The target is a response regulator from Flavobacteriaceae, possibly one domain of it: MKMEKLKILLVDDDEDDRQFFADALDSLDMNTELVQLTDGEACLEYMNLYKNDGPNLLFLDLNMPIMNGFQCLERIRQQAEFNDVTIAIYSTSGAEKDIDETFNKGANIYLKKPASFQDLKNSLRQVIKTNWTYQKNDFSKENFLLKV

The starting binder is a 67-residue minibinder: QSLKLVIITSDGTPLYIATINIPGLRMPNFFVIITDDDEDEEKLEKIFKRLAKLFKKKLKKFLKKKQ

The binder's third strand pairs with the target strand at Asn108 to Tyr110, with target helices on either side. One side presents Glu96, Ile99, Asp100 and Phe103 to the binder's helix; the other presents Asn122 to Tyr134 to its strands and loops. All structures and outcomes here are computed, not measured, with effects on binding read from the modelled complexes. Each candidate is built on, and compared with, the current lead, initially the starting binder.

Problem. What does Ile8→His, in the binder's first strand, do?

Solution. Predicted binding is weaker. Ile8 rests against target Gln126, whereas the histidine candidate cannot be placed reliably. A polar ring may fit this spot less well than a branched hydrocarbon.

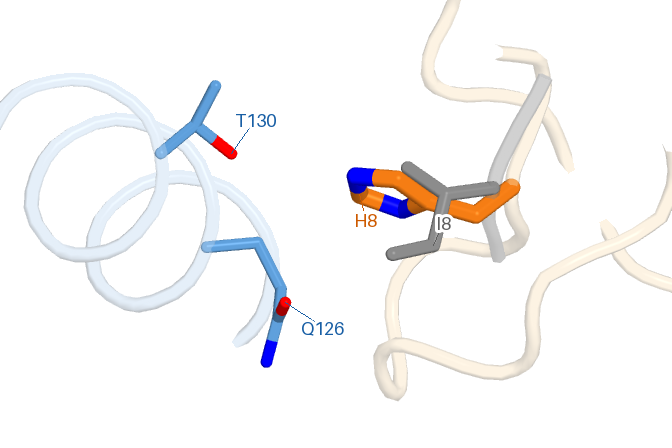
Ile8→His near target Gln126 and Thr130, with the old side chain gray, the new one orange and target residues blue. In every panel, a dashed line is a polar contact in that particular model; the text follows the consensus of the predictions, so the two can differ.

Problem. How does Ile17→Phe + Arg50→Glu, in the second strand and the helix, fare?

Solution. The pair weakens predicted binding and leaves the pose uncertain. Ile17 has no consistent target contact, but Arg50 forms salt bridges with target Glu96 and Asp100. Glutamate would face like charges, a plausible cause, though the substitutions are not separated.

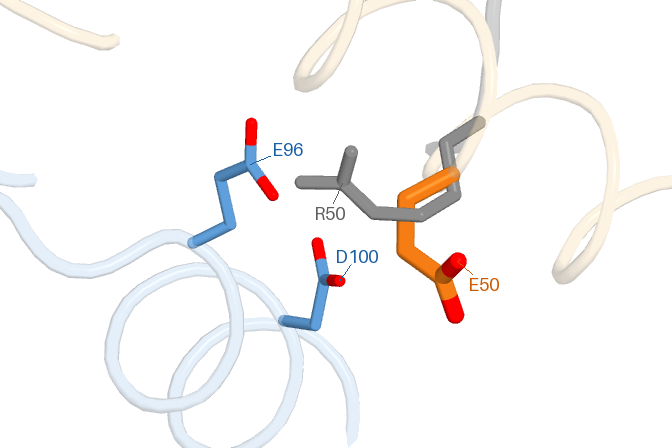
Arg50→Glu with target Glu96 and Asp100.

Problem. What about Arg50→Pro alone?

Solution. Predicted binding is again weaker, with no dependable pose. Proline cannot make the salt bridges and lacks the backbone NH that a helix uses, so both charge and shape may suffer.

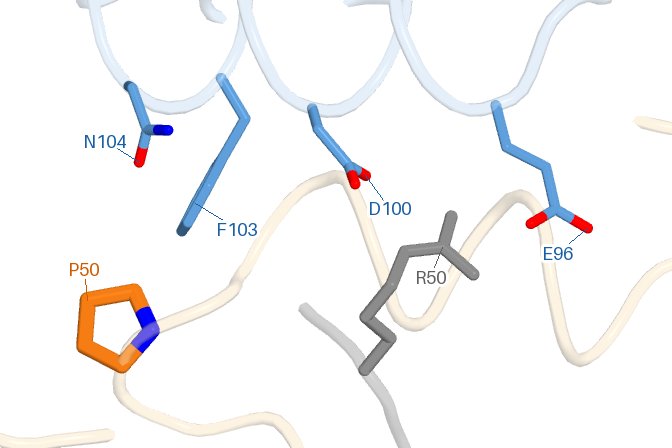
Arg50→Pro laid onto the earlier pose, with target Glu96, Asp100, Phe103 and Asn104.

Problem. What follows from Ile34→Thr + Ile47→Asn, in the third strand and the helix?

Solution. This candidate has weaker predicted binding, and its placement is unresolved. Ile34 nestles among target Ile109, Leu111, Gln126 and Val127, while Ile47 lies against target Glu96. Polar replacements probably give up nonpolar packing at one or both sites.

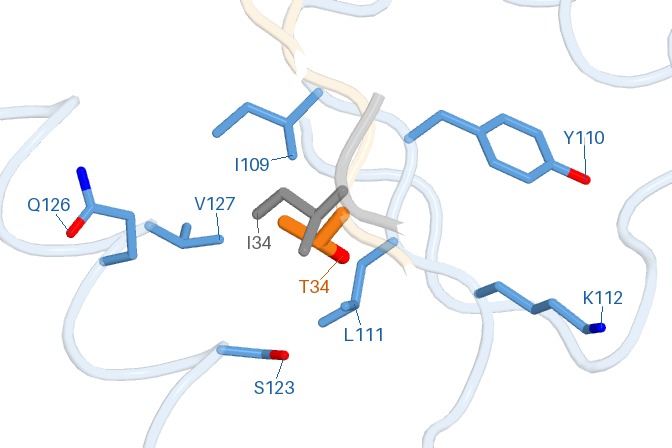
Ile34→Thr with target Ile109 to Lys112, Ser123, Gln126 and Val127.

Problem. How do the loop substitutions Arg26→Lys + Pro28→Gly compare?

Solution. Predicted binding is stronger, and this becomes the current lead. Neither residue at 26 holds a target contact, and position 28 trades packing against target Gly106 for a graze of Asn108. These contacts do not explain the gain.

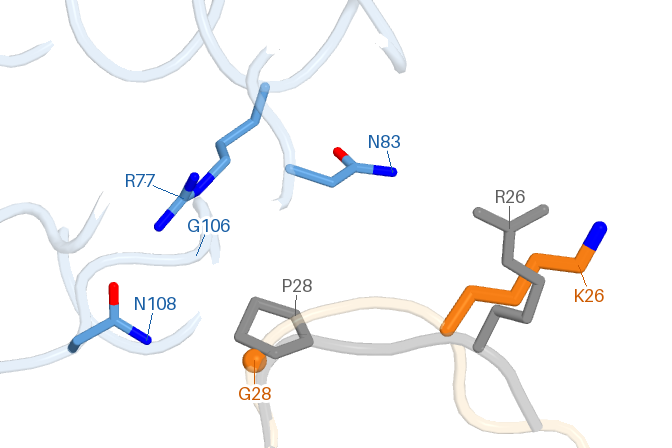
Arg26→Lys + Pro28→Gly with target Arg77, Asn83, Gly106 and Asn108.

Problem. Where does Gly28→Asn + Arg50→His take the design?

Solution. Predicted binding is far weaker, and no pose is trustworthy. Gly28 only brushes the target, whereas Arg50 engages its acidic pair. Histidine is shorter and mostly neutral, so lost salt bridges would fit all the replacements of Arg50 so far, although Asn28 may contribute.

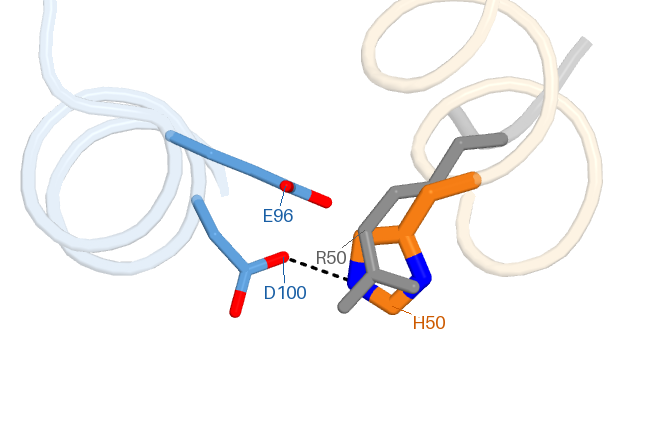
Arg50→His with target Glu96 and Asp100.

Problem. What happens with Met27→Pro + Phe55→Gln, in a loop and the helix?

Solution. Together they make predicted binding much weaker. Met27 has no lasting target contact in this lead, and Phe55 leans on target Phe103. With the candidate's pose uncertain, the loss cannot be assigned to either.

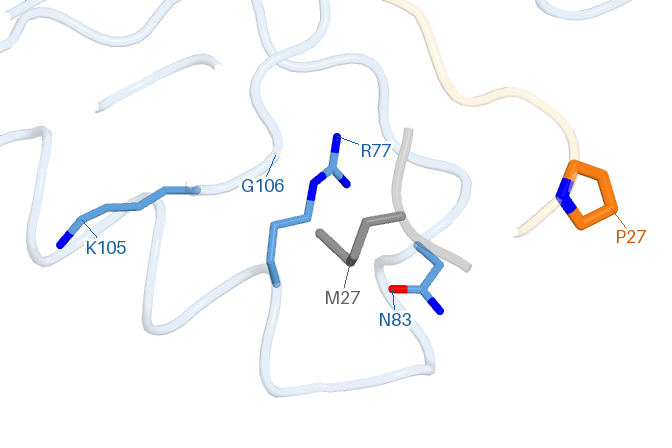
Met27→Pro laid onto the earlier pose, with target Arg77, Asn83, Lys105 and Gly106.

Problem. What is the effect of Ile8→Asn + Ser10→Leu, in the first strand and the following loop?

Solution. Far weaker predicted binding results, without a credible pose. Ile8 meets target Gln126, and Ser10 fits against target Asn122 and Ser123. A polar residue at 8 may again pack poorly, and leucine may crowd the space at 10.

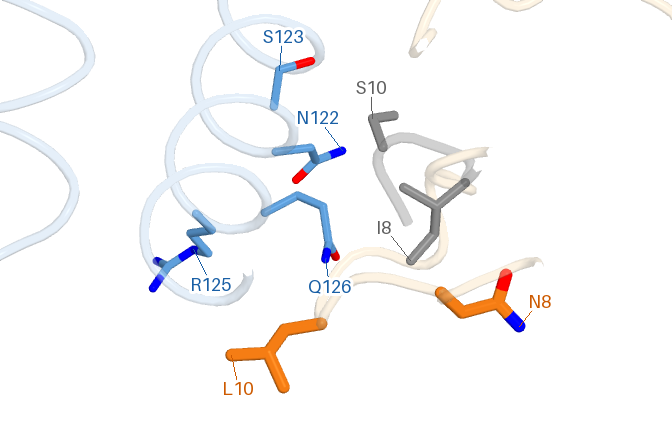
Ile8→Asn + Ser10→Leu laid onto the earlier pose, with target Asn122, Ser123, Arg125 and Gln126.

Problem. How does Val32→Pro + Lys43→Pro, in the third strand and the helix, turn out?

Solution. Predicted binding is much weaker, and the docking is unclear. Val32 makes backbone hydrogen bonds with target Asn108 and Tyr110 and touches Thr130 and Tyr134; Lys43 just grazes target Gly94. Proline cannot donate a backbone hydrogen bond, so it probably disrupts the strand pairing and may also distort the helix.

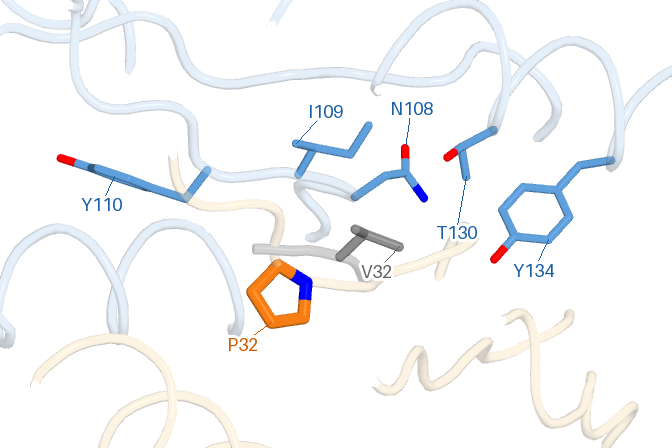
Val32→Pro with target Asn108 to Tyr110, Thr130 and Tyr134.

Problem. What does Gly28→Pro + Ala52→Val, in a loop and the helix, bring?

Solution. It strengthens predicted binding and is carried forward. Pro28 returns to target Gly106, binder Asn29 regains a hydrogen bond to the backbone of target Tyr134, and binder Ile33 again meets target Ile99. Position 52 stays without steady target contact, so any effect of valine is probably indirect. Since both removing and restoring Pro28 accompany gains, the partner substitutions may matter more.

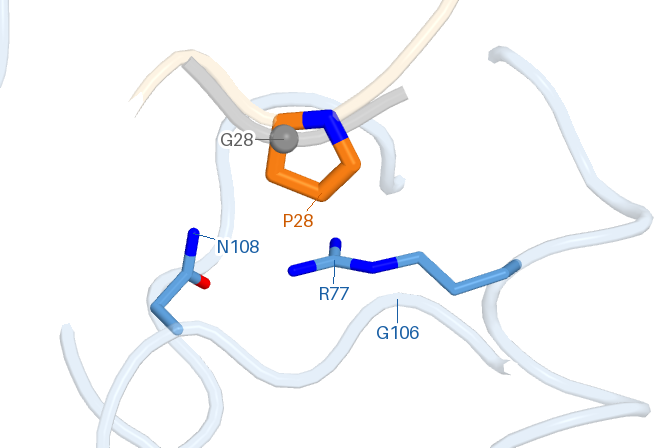
Gly28→Pro with target Arg77, Gly106 and Asn108.

Problem. What comes of Ser10→Trp + Phe30→Met, in a loop and the third strand?

Solution. The pair leaves predicted binding far weaker and the pose in doubt. Phe30 spreads across target Thr86, Asn108, Ile109, Thr130 and Tyr134, a surface that flexible methionine may cover less well. Tryptophan may also be too large beside target Asn122 and Ser123.

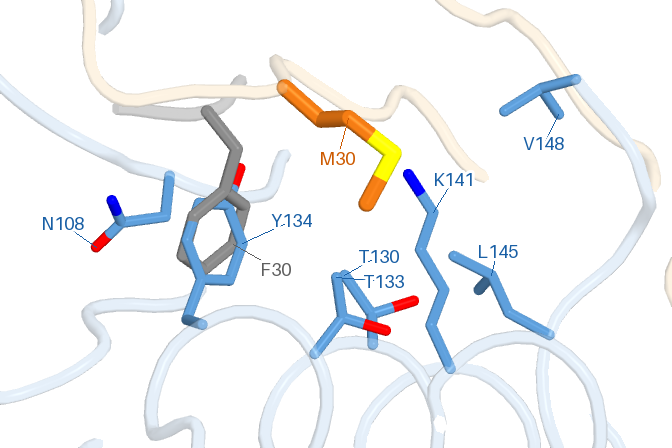
Phe30→Met with target residues including Asn108, Thr130 and Tyr134.

Problem. And Ser10→Ile + Phe55→Gln?

Solution. Predicted binding is much weaker here too, with no reliable placement. Ser10's fit against target Asn122 and Ser123 and Phe55's contact with target Phe103 are both at stake. Each position has now changed only alongside another, so the cause stays open.

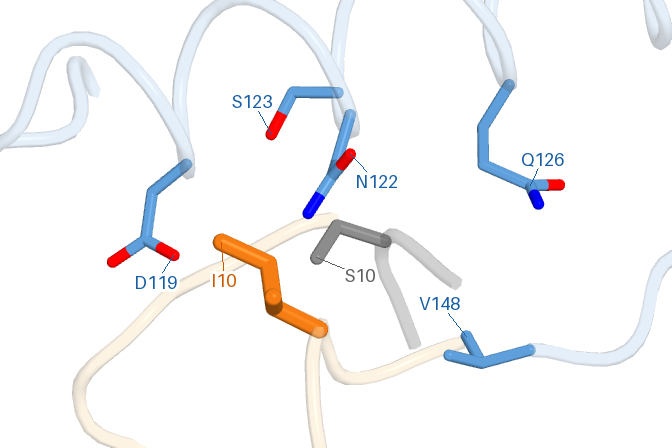
Ser10→Ile with target residues including Asp119, Asn122, Ser123 and Gln126.

Problem. How does Tyr16→Gln + Met27→Pro, in the second strand and a loop, perform?

Solution. Predicted binding comes out weaker. Position 16 has no regular target contact before or after. Met27 lies against target Phe103 in this lead, while Pro27 meets target Asn83 instead. Binder Asn29 loses its hydrogen bond to target Tyr134, and binder Phe30 leaves target Thr86, suggesting a shifted loop.

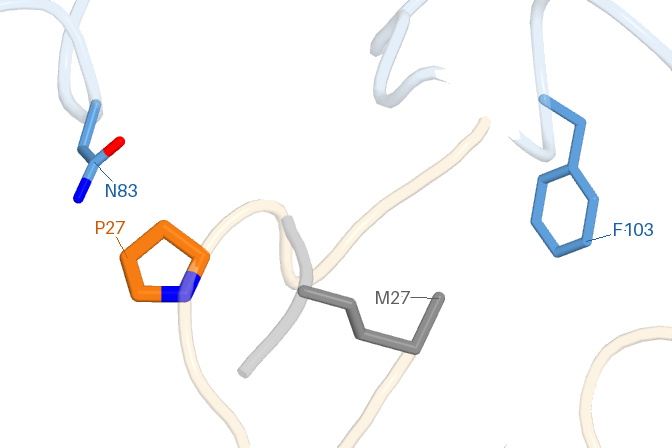
Met27→Pro with target Asn83 and Phe103.

Problem. What do the neighbouring loop substitutions Ser10→Ala + Asp11→Ser do?

Solution. They give stronger predicted binding, and the candidate becomes the current lead. Ala10 keeps contact with target Asn122 but not Ser123, position 11 still skims target Gln126, and binder Leu3 now reaches target Phe103. A small residue seems to suit position 10, though removing the charge at 11 could equally account for the gain.

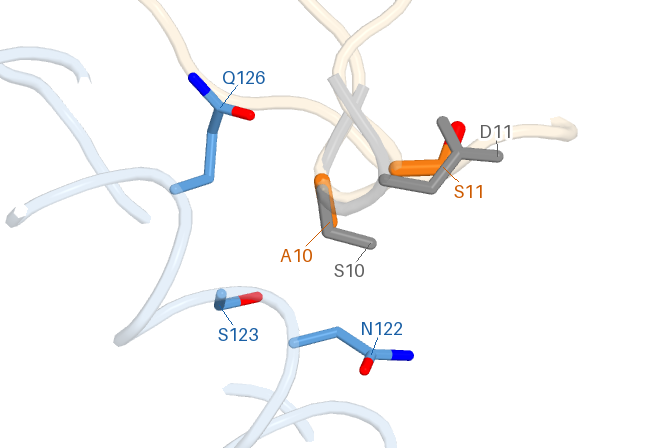
Ser10→Ala + Asp11→Ser with target Asn122, Ser123 and Gln126.

Problem. What does Phe55→Gln do by itself?

Solution. Predicted binding is stronger, and the substitution is kept. Glutamine lies against target Phe103 as phenylalanine did, while binder Asn29 loses its hydrogen bond to target Tyr134, so the contacts offer no clear reason. The earlier losses with Gln55 may reflect its partners, Pro27 and Ile10, or the different leads they were made in.

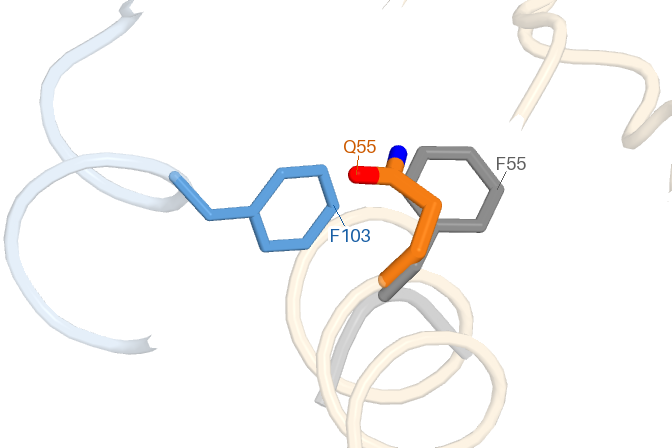
Phe55→Gln with target Phe103.

Problem. What is the result of the loop substitutions Ala10→Ile + Pro14→Val?

Solution. Predicted binding is far weaker, and the pose is unsettled. Ala10 sits against target Asn122, while Pro14 has no stable target contact. Bulk at 10 is again suspect, although losing proline could also loosen the loop.

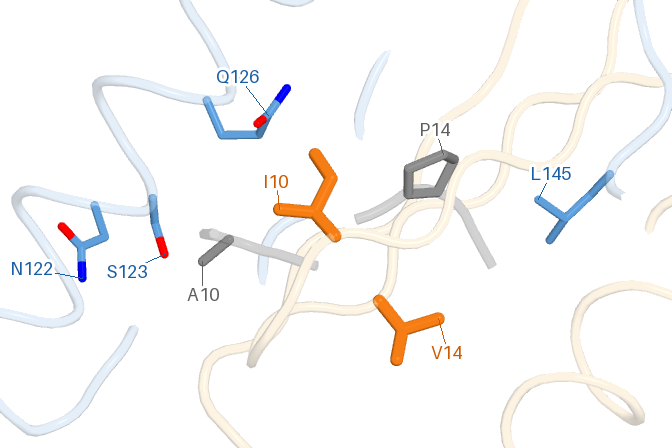
Ala10→Ile + Pro14→Val laid onto the earlier pose, with target Asn122, Ser123, Gln126 and Leu145.

Problem. How does Ala10→Ile + Met27→Pro compare?

Solution. This pair yields much weaker predicted binding. Ile10 meets target Asp119 and Ser123 instead of Asn122, and position 27 loses its light touch on target Phe103. Binder Ile47 gains contact with target Ile99, but Phe30 leaves target Ile109, Val32 leaves target Tyr134, and Lys58 loses its hydrogen bond to the backbone of target Asn104. Such scattered changes suggest that the whole binder shifts.

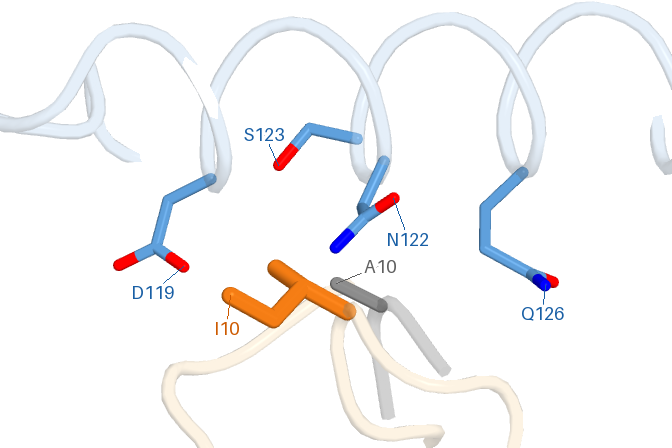
Ala10→Ile with target Asp119, Asn122, Ser123 and Gln126.

The best design carries Ser10→Ala + Asp11→Ser + Arg26→Lys + Ala52→Val + Phe55→Gln. Its predicted binding is far stronger than the starting binder's, and its interface is modelled with confidence: QSLKLVIITASGTPLYIATINIPGLKMPNFFVIITDDDEDEEKLEKIFKRLVKLQKKKLKKFLKKKQ

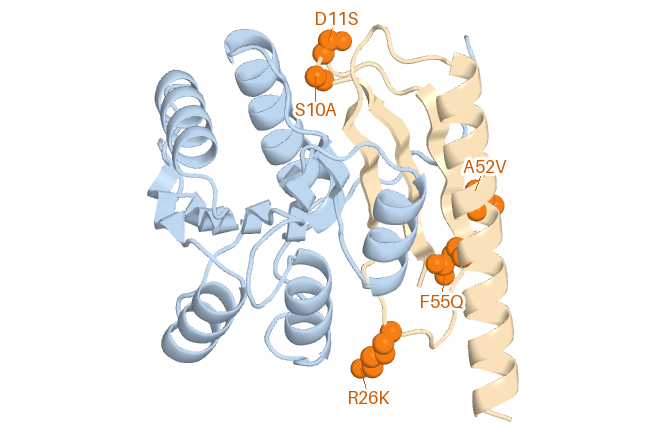
The whole final complex, with the target pale blue, the binder pale orange and side chains that differ from the start as orange spheres.

For this target, the predictions favor a binder strand whose backbone pairs with target Asn108 and Tyr110, carrying aromatic Phe30 and Phe31 and branched, nonpolar Val32, Ile33 and Ile34. From the binder's helix, they favor a long positive side chain at 50, facing target Glu96 and Asp100, with nonpolar Ile47, Leu51 and Leu54 nearby and Lys58 reaching the backbone of target Asn104. Binder Leu3, Leu5, Phe31 and Leu51 surround target Phe103, where glutamine at 55 is preferred to phenylalanine in the late lead.

Near target Asn122 and Gln126, the predictions favor isoleucine at binder position 8 and a small residue at 10. They disfavor polar replacements at 8 or 34, bulk at 10, loss of the charge at 50, and proline at 27, in the pairing strand or in the helix. Most of these preferences are inferred from paired substitutions; only His8, Pro50 and Gln55 are tested alone.